Designing a minibinder against a clan AA aspartic protease

The most distinctive residue of this site on a clan AA aspartic protease is a phenylalanine, set in a loop between an aspartate and an isoleucine. We followed a helical minibinder of 71 residues through substitutions around this site. Every structure and binding outcome here came from computational prediction, and none was measured in an assay.

The target sequence was: MGHTIVDIEISDMNGKHSEKVKALVDTGATLTTLPKQLADKLGIEPIRTEYVRTGAGIVKLDRGRAYIKLCGKEDAFSVWISDFIDKVLLGVVVLQSLGFEVDPTTEKLKPVPLLLY

The starting binder was: MTIEELFRSTQGEPGLNILLYILYEKIKDRSADEIRADVDEMLRRAKREMMPEAYANFSRHARQLERLLLQ

Structure prediction before any mutation:
Amino acid sequence: MGHTIVDIEISDMNGKHSEKVKALVDTGATLTTLPKQLADKLGIEPIRTEYVRTGAGIVKLDRGRAYIKLCGKEDAFSVWISDFIDKVLLGVVVLQSLGFEVDPTTEKLKPVPLLLY
Amino acid sequence: MTIEELFRSTQGEPGLNILLYILYEKIKDRSADEIRADVDEMLRRAKREMMPEAYANFSRHARQLERLLLQ
Repeated sequence: MGHTIVDIEISDMNGKHSEKVKALVDTGATLTTLPKQLADKLGIEPIRTEYVRTGAGIVKLDRGRAYIKLCGKEDAFSVWISDFIDKVLLGVVVLQSLGFEVDPTTEKLKPVPLLLY
Repeated sequence: MTIEELFRSTQGEPGLNILLYILYEKIKDRSADEIRADVDEMLRRAKREMMPEAYANFSRHARQLERLLLQ
């Protein structure tokens, strides 16, 4: 059961609420998924609901936006919001945008150069 | 089957595998009554968000994990 767990900070788009949390890296997910309880605490409001094909099948999730800080790097991201998970699932877009990948030998994040073309 | 074998058997389905890990970490050190209640609650919430085929697959594995912890 080797899973990559990282510390992140999540904030609402106005910077009024933030939380430092542990997140599970989910390399099978495009966007990061927040528990609804966390999104509510931060005042992150759903913009719309959409159907998402996941590795567990098709799931109906709300869409929102959040600031995410990881290892001193930060940006705004689209996120999914789910009521049945209680952990943040950190998606590929955040890793790639902030310049990280999972090191398969250590199961920890390592920085990588951004490749833009 | 062991809990380790369950997680090994789902490694080919990373989305399912990580959901089962989330459940396991929540319930692994809890009493039998708490385990049953927590699995029931997670499944009630999952049923509202997952399409039926996804829910059936997830719920089957979640109940298997529950049984293994309760032996």

That phenylalanine, the target's F84, was surrounded by L19 from the binder's second helix, M42, R45, A46 and E49 from its third, and M50 from the following loop. The second helix also reached the target's H3, L24 and L89. Each variant was compared with the parent sequence, meaning the best design up to that point. Substitution positions always refer to the binder.

Benchmarked against the parent sequence, the variant with L to V at position 19 ranked lower for predicted binding. Valine still touched the target's F84, and the binder's L16 gained contact with target A56. The shorter side chain probably filled the space beside the ring less well.

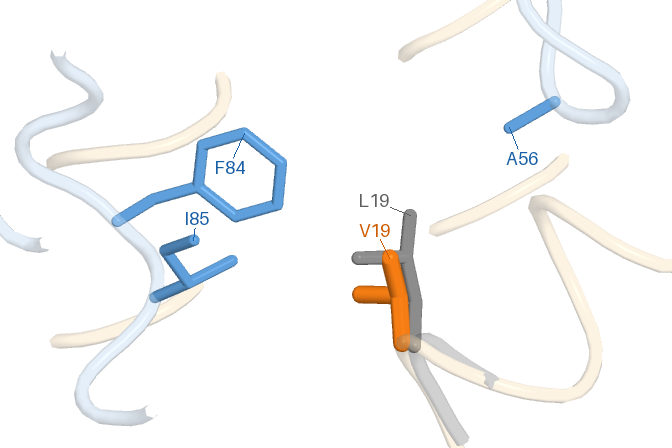
L to V at position 19 near target A56, F84 and I85, with the old side chain gray, the new one orange and target residues blue. The close-ups each come from a single predicted structure, whose polar contacts are dashed; some don't hold up in repeat predictions, and the text doesn't count them.

On the next prediction, M to L at position 42 would make binding no different. Both residues lay against the target's F84 from the third helix, suggesting that either hydrophobic side chain could serve. The parent sequence was retained.

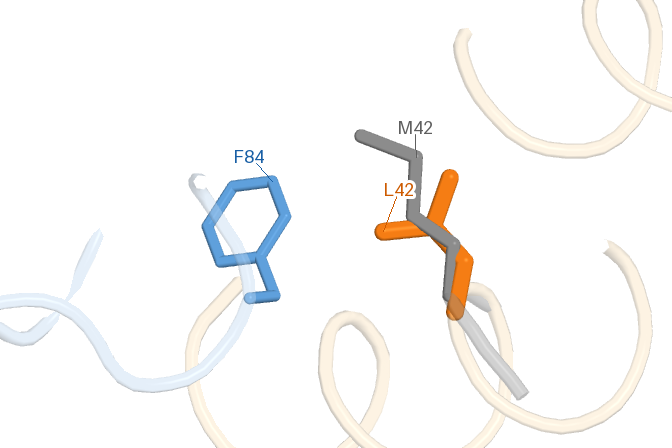
M to L at position 42, beside target F84.

Y to F at position 21, together with R to L at position 48, was a probable impairment in the model. Phenylalanine kept tyrosine's contacts with the target's H3 and L24. Leucine gave up arginine's salt bridge to target D83 and only grazed target K60. Neither substitution could be blamed individually.

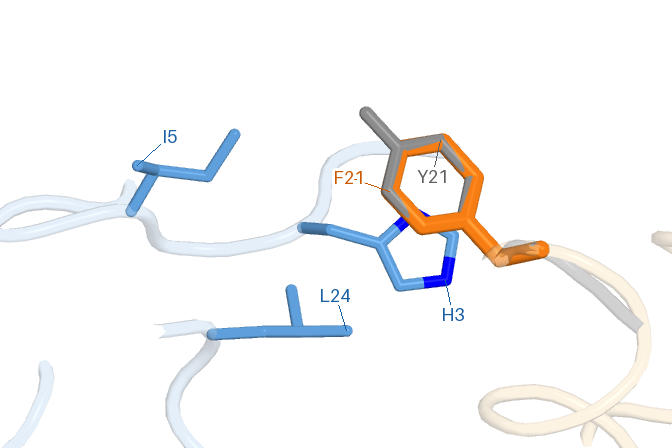
Y to F at position 21, with target H3, I5 and L24.

Against the parent sequence, N to Y at position 17 ranked lower for computed binding. Asparagine had scarcely reached the target's H3, whereas tyrosine hydrogen-bonded to it and rested on target M1. However, the binder's I22 lost target L24, and the binder's Y24 lost M1. The bulky ring may have won its contacts at its neighbours' expense.

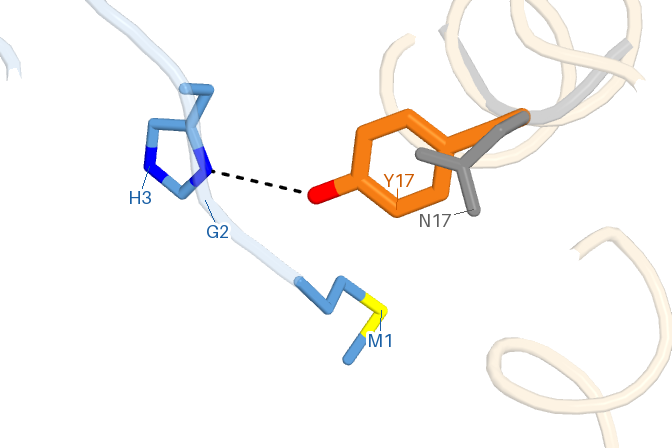
N to Y at position 17, near target M1, G2 and H3.

As predicted, L to W at position 19 would make binding stronger. Leucine had contacted only F84 on the target, while tryptophan also reached T54, A56 and V59. Its broad indole ring apparently filled a space that leucine and valine left open. This variant became the parent sequence.

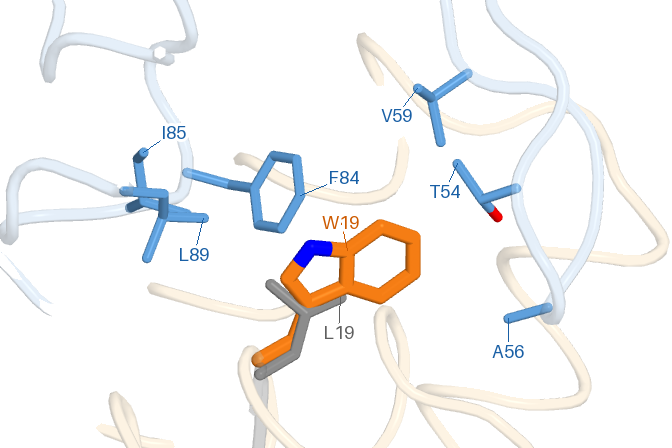
L to W at position 19, among target T54, A56, V59, F84, I85 and L89.

L to Q at position 16 with E to I at position 49 was, by prediction, a severe impairment. The model could not place this binder reliably. In the parent sequence, L16 only brushed the target's A56, but E49 hydrogen-bonded to target S82 and the backbones of K60 and D83. Isoleucine cannot make side-chain hydrogen bonds, a plausible cause that the pairing left unproven.

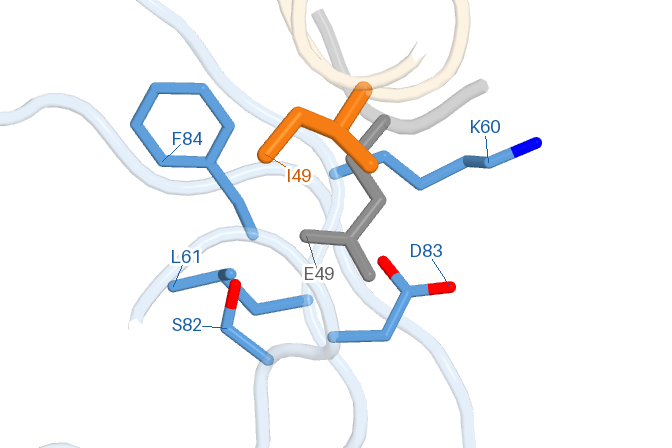
E to I at position 49, with target K60, L61, S82, D83 and F84.

Compared with the parent sequence, M to D at position 51 ranked far lower for predicted binding. Methionine, in the loop after the third helix, had lain across the target's Y51 and I58. Aspartate kept its contact and backbone hydrogen bond with I58 but lost Y51, and the binder's M50 lost target V59. A short, charged group probably suited this hydrophobic surface poorly.

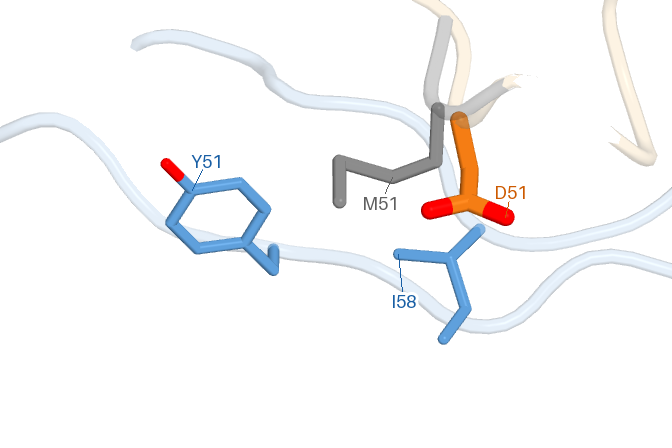
M to D at position 51, beside target Y51 and I58.

In the model, F to R at position 7 with I to V at position 18 would leave binding about the same. In the first helix, arginine kept only a glancing contact with the target's M1, where phenylalanine had rested. Valine held target D26 and L89 but lost L24, while the binder's K26 gained a salt bridge to target D86. The pair was not carried forward.

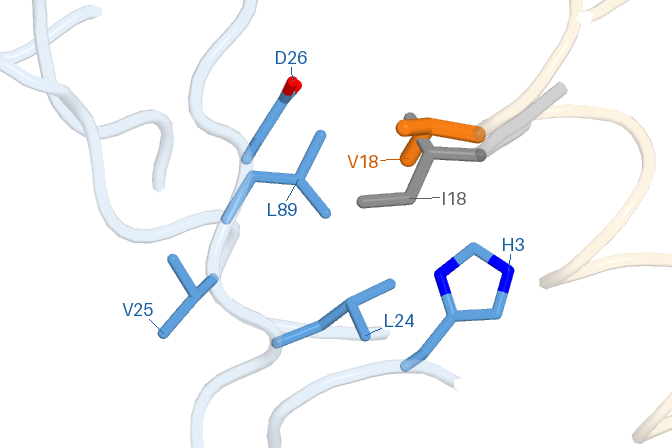
I to V at position 18, with target H3, L24, V25, D26 and L89.

A to I at position 46 was computed to be a major impairment, and no dependable binding arrangement emerged. Alanine had sat directly against the target's F84. The likely explanation was that a larger, branched side chain had no room between the third helix and the ring.

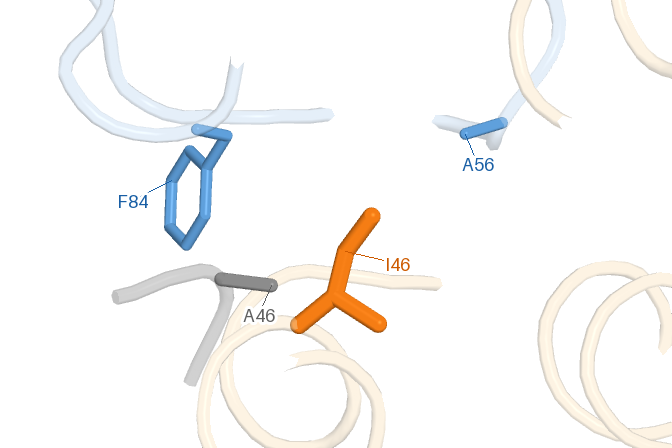
A to I at position 46, near target A56 and F84.

Benchmarked against the parent sequence, W to V at position 19 with Y to W at position 21 ranked far lower for predicted binding. Valine kept the target's F84 but lost T54, A56 and V59, while the new tryptophan touched target H3 and L24 as tyrosine had. Valine's earlier showing made position 19 the likelier cause, though position 21 could have contributed.

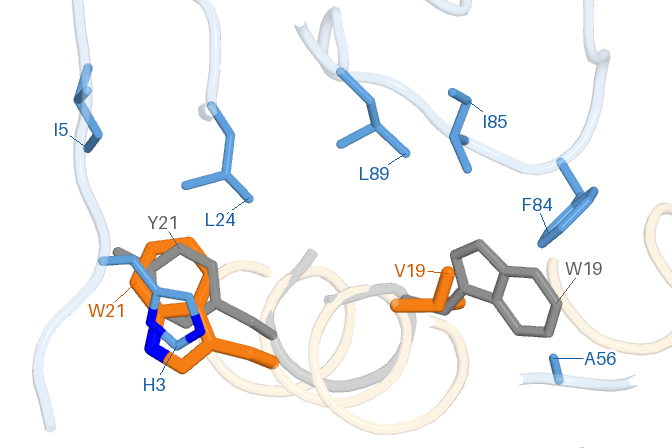
W to V at position 19 and Y to W at position 21, with target H3, I5, L24, A56, F84, I85 and L89.

On this prediction, E to Q at position 49 would make binding no different. Glutamine preserved the hydrogen bonds to the target's K60, S82 and D83 and added another to the K60 backbone. Shape and hydrogen bonding therefore seemed to matter more here than charge. The parent sequence kept glutamate.

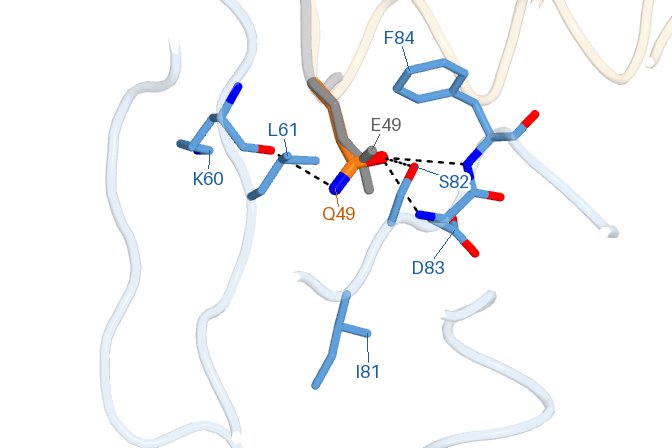
E to Q at position 49, among target K60, L61, I81, S82, D83 and F84.

T to V at position 10 with R to K at position 45 was a probable improvement in the model, and both entered the parent sequence. Position 10, in the first helix, had no consistent target contact before or after. Lysine still lay against the target's D83 and F84 but lacked arginine's salt bridge and hydrogen bond to D83. Elsewhere, the binder's P14 and N57 gained hydrogen bonds to the backbones of target G55 and A56, respectively, and its K26 paired with target D86, although its W19 lost A56. The binder may have settled differently, but neither substitution could be credited alone.

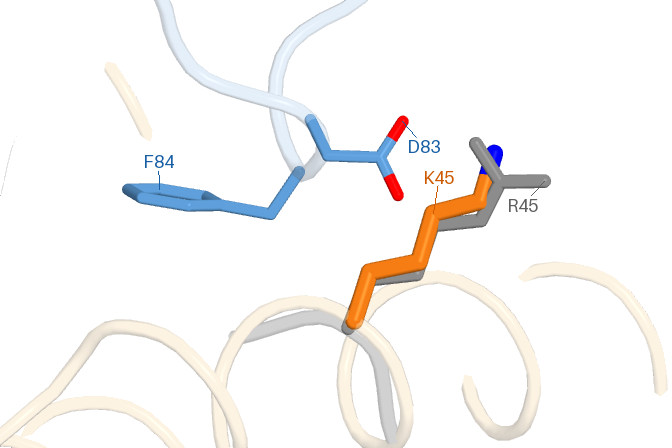
R to K at position 45, beside target D83 and F84.

Set against this parent sequence, L to A at position 16 ranked lower for expected binding. Leucine, in the second helix, now rested on the target's A56, which alanine hardly reached. The longer hydrophobic side chain was presumably needed to cover that loop.

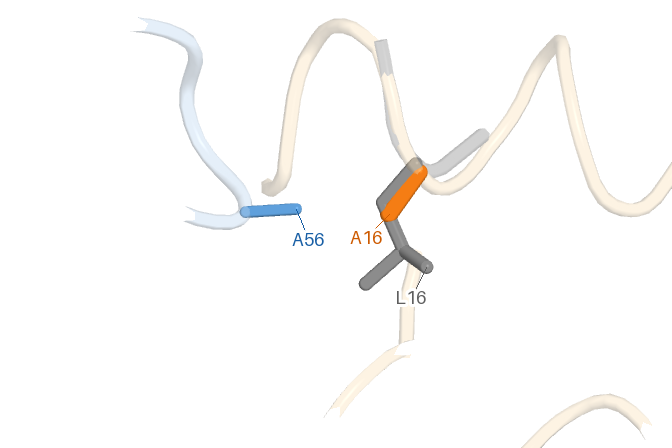
L to A at position 16, next to target A56.

According to the prediction, E to Y at position 49 with N to Q at position 57 would make binding much weaker. The model found no convincing placement. E49 had supplied the hydrogen bonds around the target's S82, and N57, in the fourth helix, had bonded to the backbone of target A56. Tyrosine may have been too bulky, but the longer glutamine could also have been responsible.

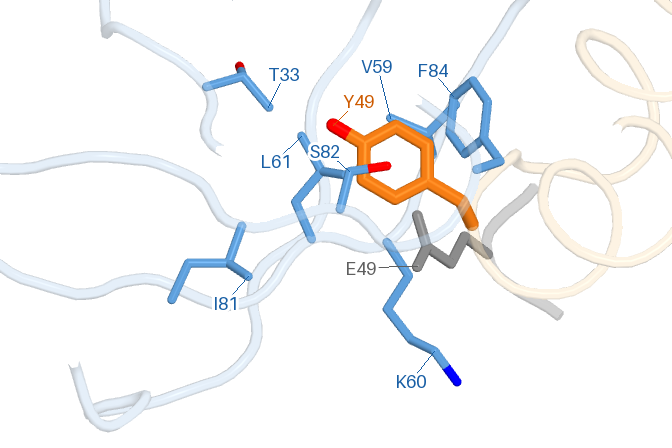
E to Y at position 49, laid onto the earlier design's pose, with target T33, V59, K60, L61, I81, S82 and F84.

P to S at position 14 was a probable wash for predicted binding and was not adopted. Serine, in the loop before the second helix, lost proline's contact with the target's G28. It kept the backbone hydrogen bond to target G55 and added another to that residue, so the changes may have cancelled.

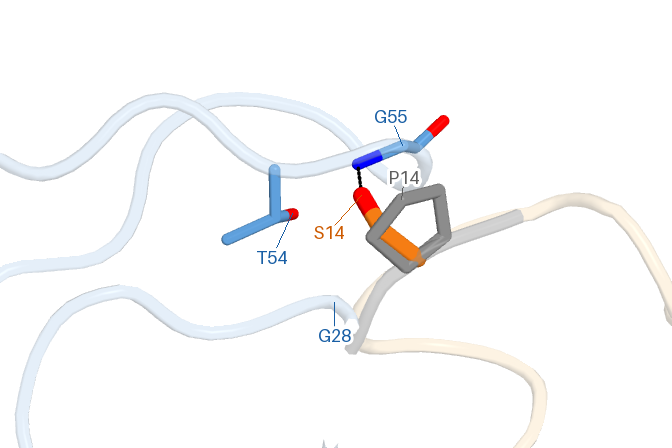
P to S at position 14, near target G28, T54 and G55.

Relative to the parent sequence, I to L at position 18 ranked lower for computed binding. Leucine kept the target's D26 and reached H3, but lost L24 and L89. The hydrogen bonds from the binder's P14 and N57 also disappeared. Since valine had been tolerated in a paired variant, branching near the backbone may have helped this residue meet target L89.

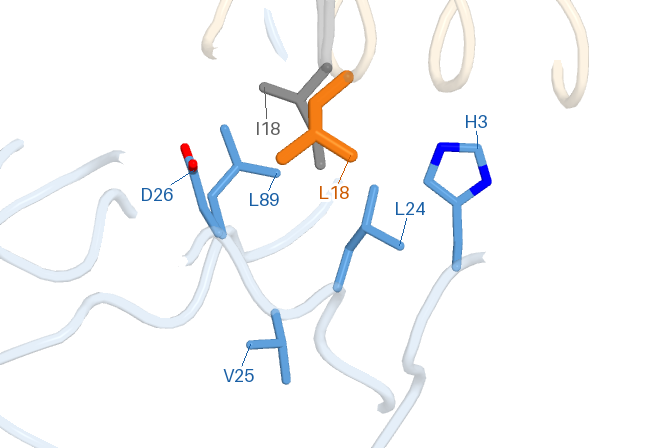
I to L at position 18, with target H3, L24, V25, D26 and L89.

By prediction, E to L at position 13 would make binding stronger. Glutamate, in the binder's first loop, had only skimmed the target's G55, whereas leucine settled against it. Glycine leaves its backbone exposed, and a nonpolar side chain could probably cover it without the cost of burying a charge. The binder's W19 also took over target I85 from I22, and its K45 gained a salt bridge to target D83. This variant became the parent sequence.

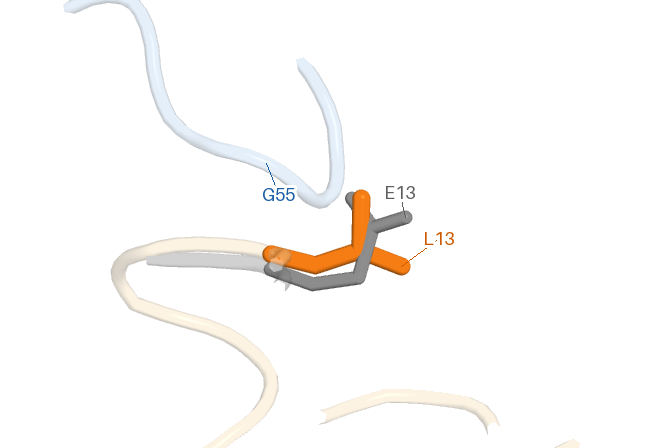
E to L at position 13, beside target G55.

W to L at position 19 was a severe impairment in the prediction. Restoring leucine kept the target's F84 but gave up T54, V59 and I85, and the salt bridges from the binder's K26 and K45 vanished. This single substitution supported the inference that tryptophan anchored the surrounding interface.

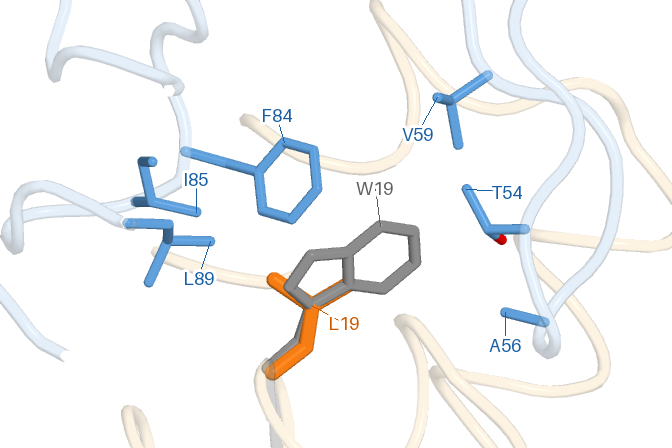
W to L at position 19, among target T54, A56, V59, F84, I85 and L89.

Benchmarked against the parent sequence, R to Q at position 48 ranked about equally for predicted binding and was not kept. Glutamine lost the salt bridge to the target's D83 and came just within reach of target K60. That bridge seemed dispensable, perhaps because the binder's K45 also paired with D83.

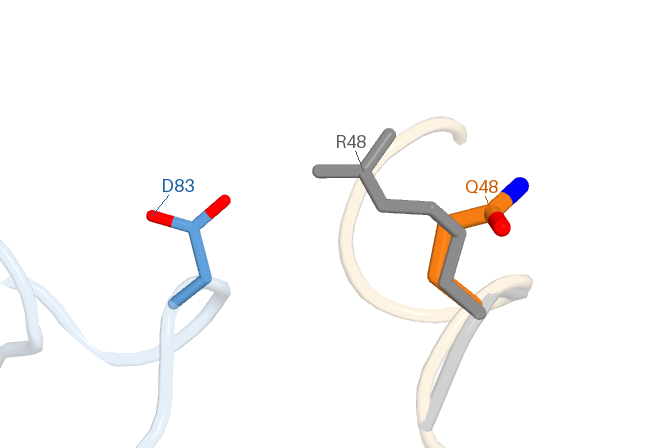
R to Q at position 48, near target D83.

The best design overall carried T to V at position 10, E to L at position 13, L to W at position 19 and R to K at position 45. Its predicted binding was far better than that of the starting binder, and its interface was modelled with confidence.

Its sequence was: MTIEELFRSVQGLPGLNIWLYILYEKIKDRSADEIRADVDEMLRKAKREMMPEAYANFSRHARQLERLLLQ

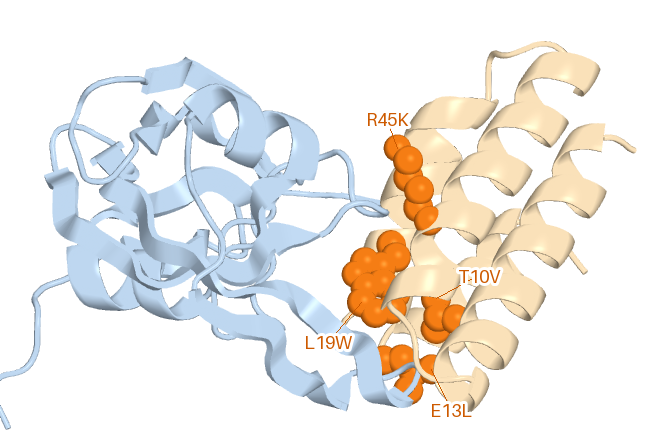
The whole final complex, with the target pale blue, the binder pale orange and side chains that differ from the start shown as orange spheres.

The predictions favored a close hydrophobic fit around the target's F84, with tryptophan at binder position 19 reaching across to target T54 and V59, a small alanine at 46, and methionine or leucine at 42. They also favored leucines at binder positions 13 and 16 over the target's G55 and A56, isoleucine at 18 against target L89, and methionine at 51 over target Y51 and I58. Binder position 49 suited glutamate or glutamine, able to hydrogen-bond around target S82, while charge at 48 appeared optional.

The changes to avoid, on these predictions, were smaller side chains at binder positions 16 and 19, added bulk at 17 and 46, leucine at 18 and aspartate at 51. Isoleucine and tyrosine at 49 were also suspect, although each was seen only alongside another substitution.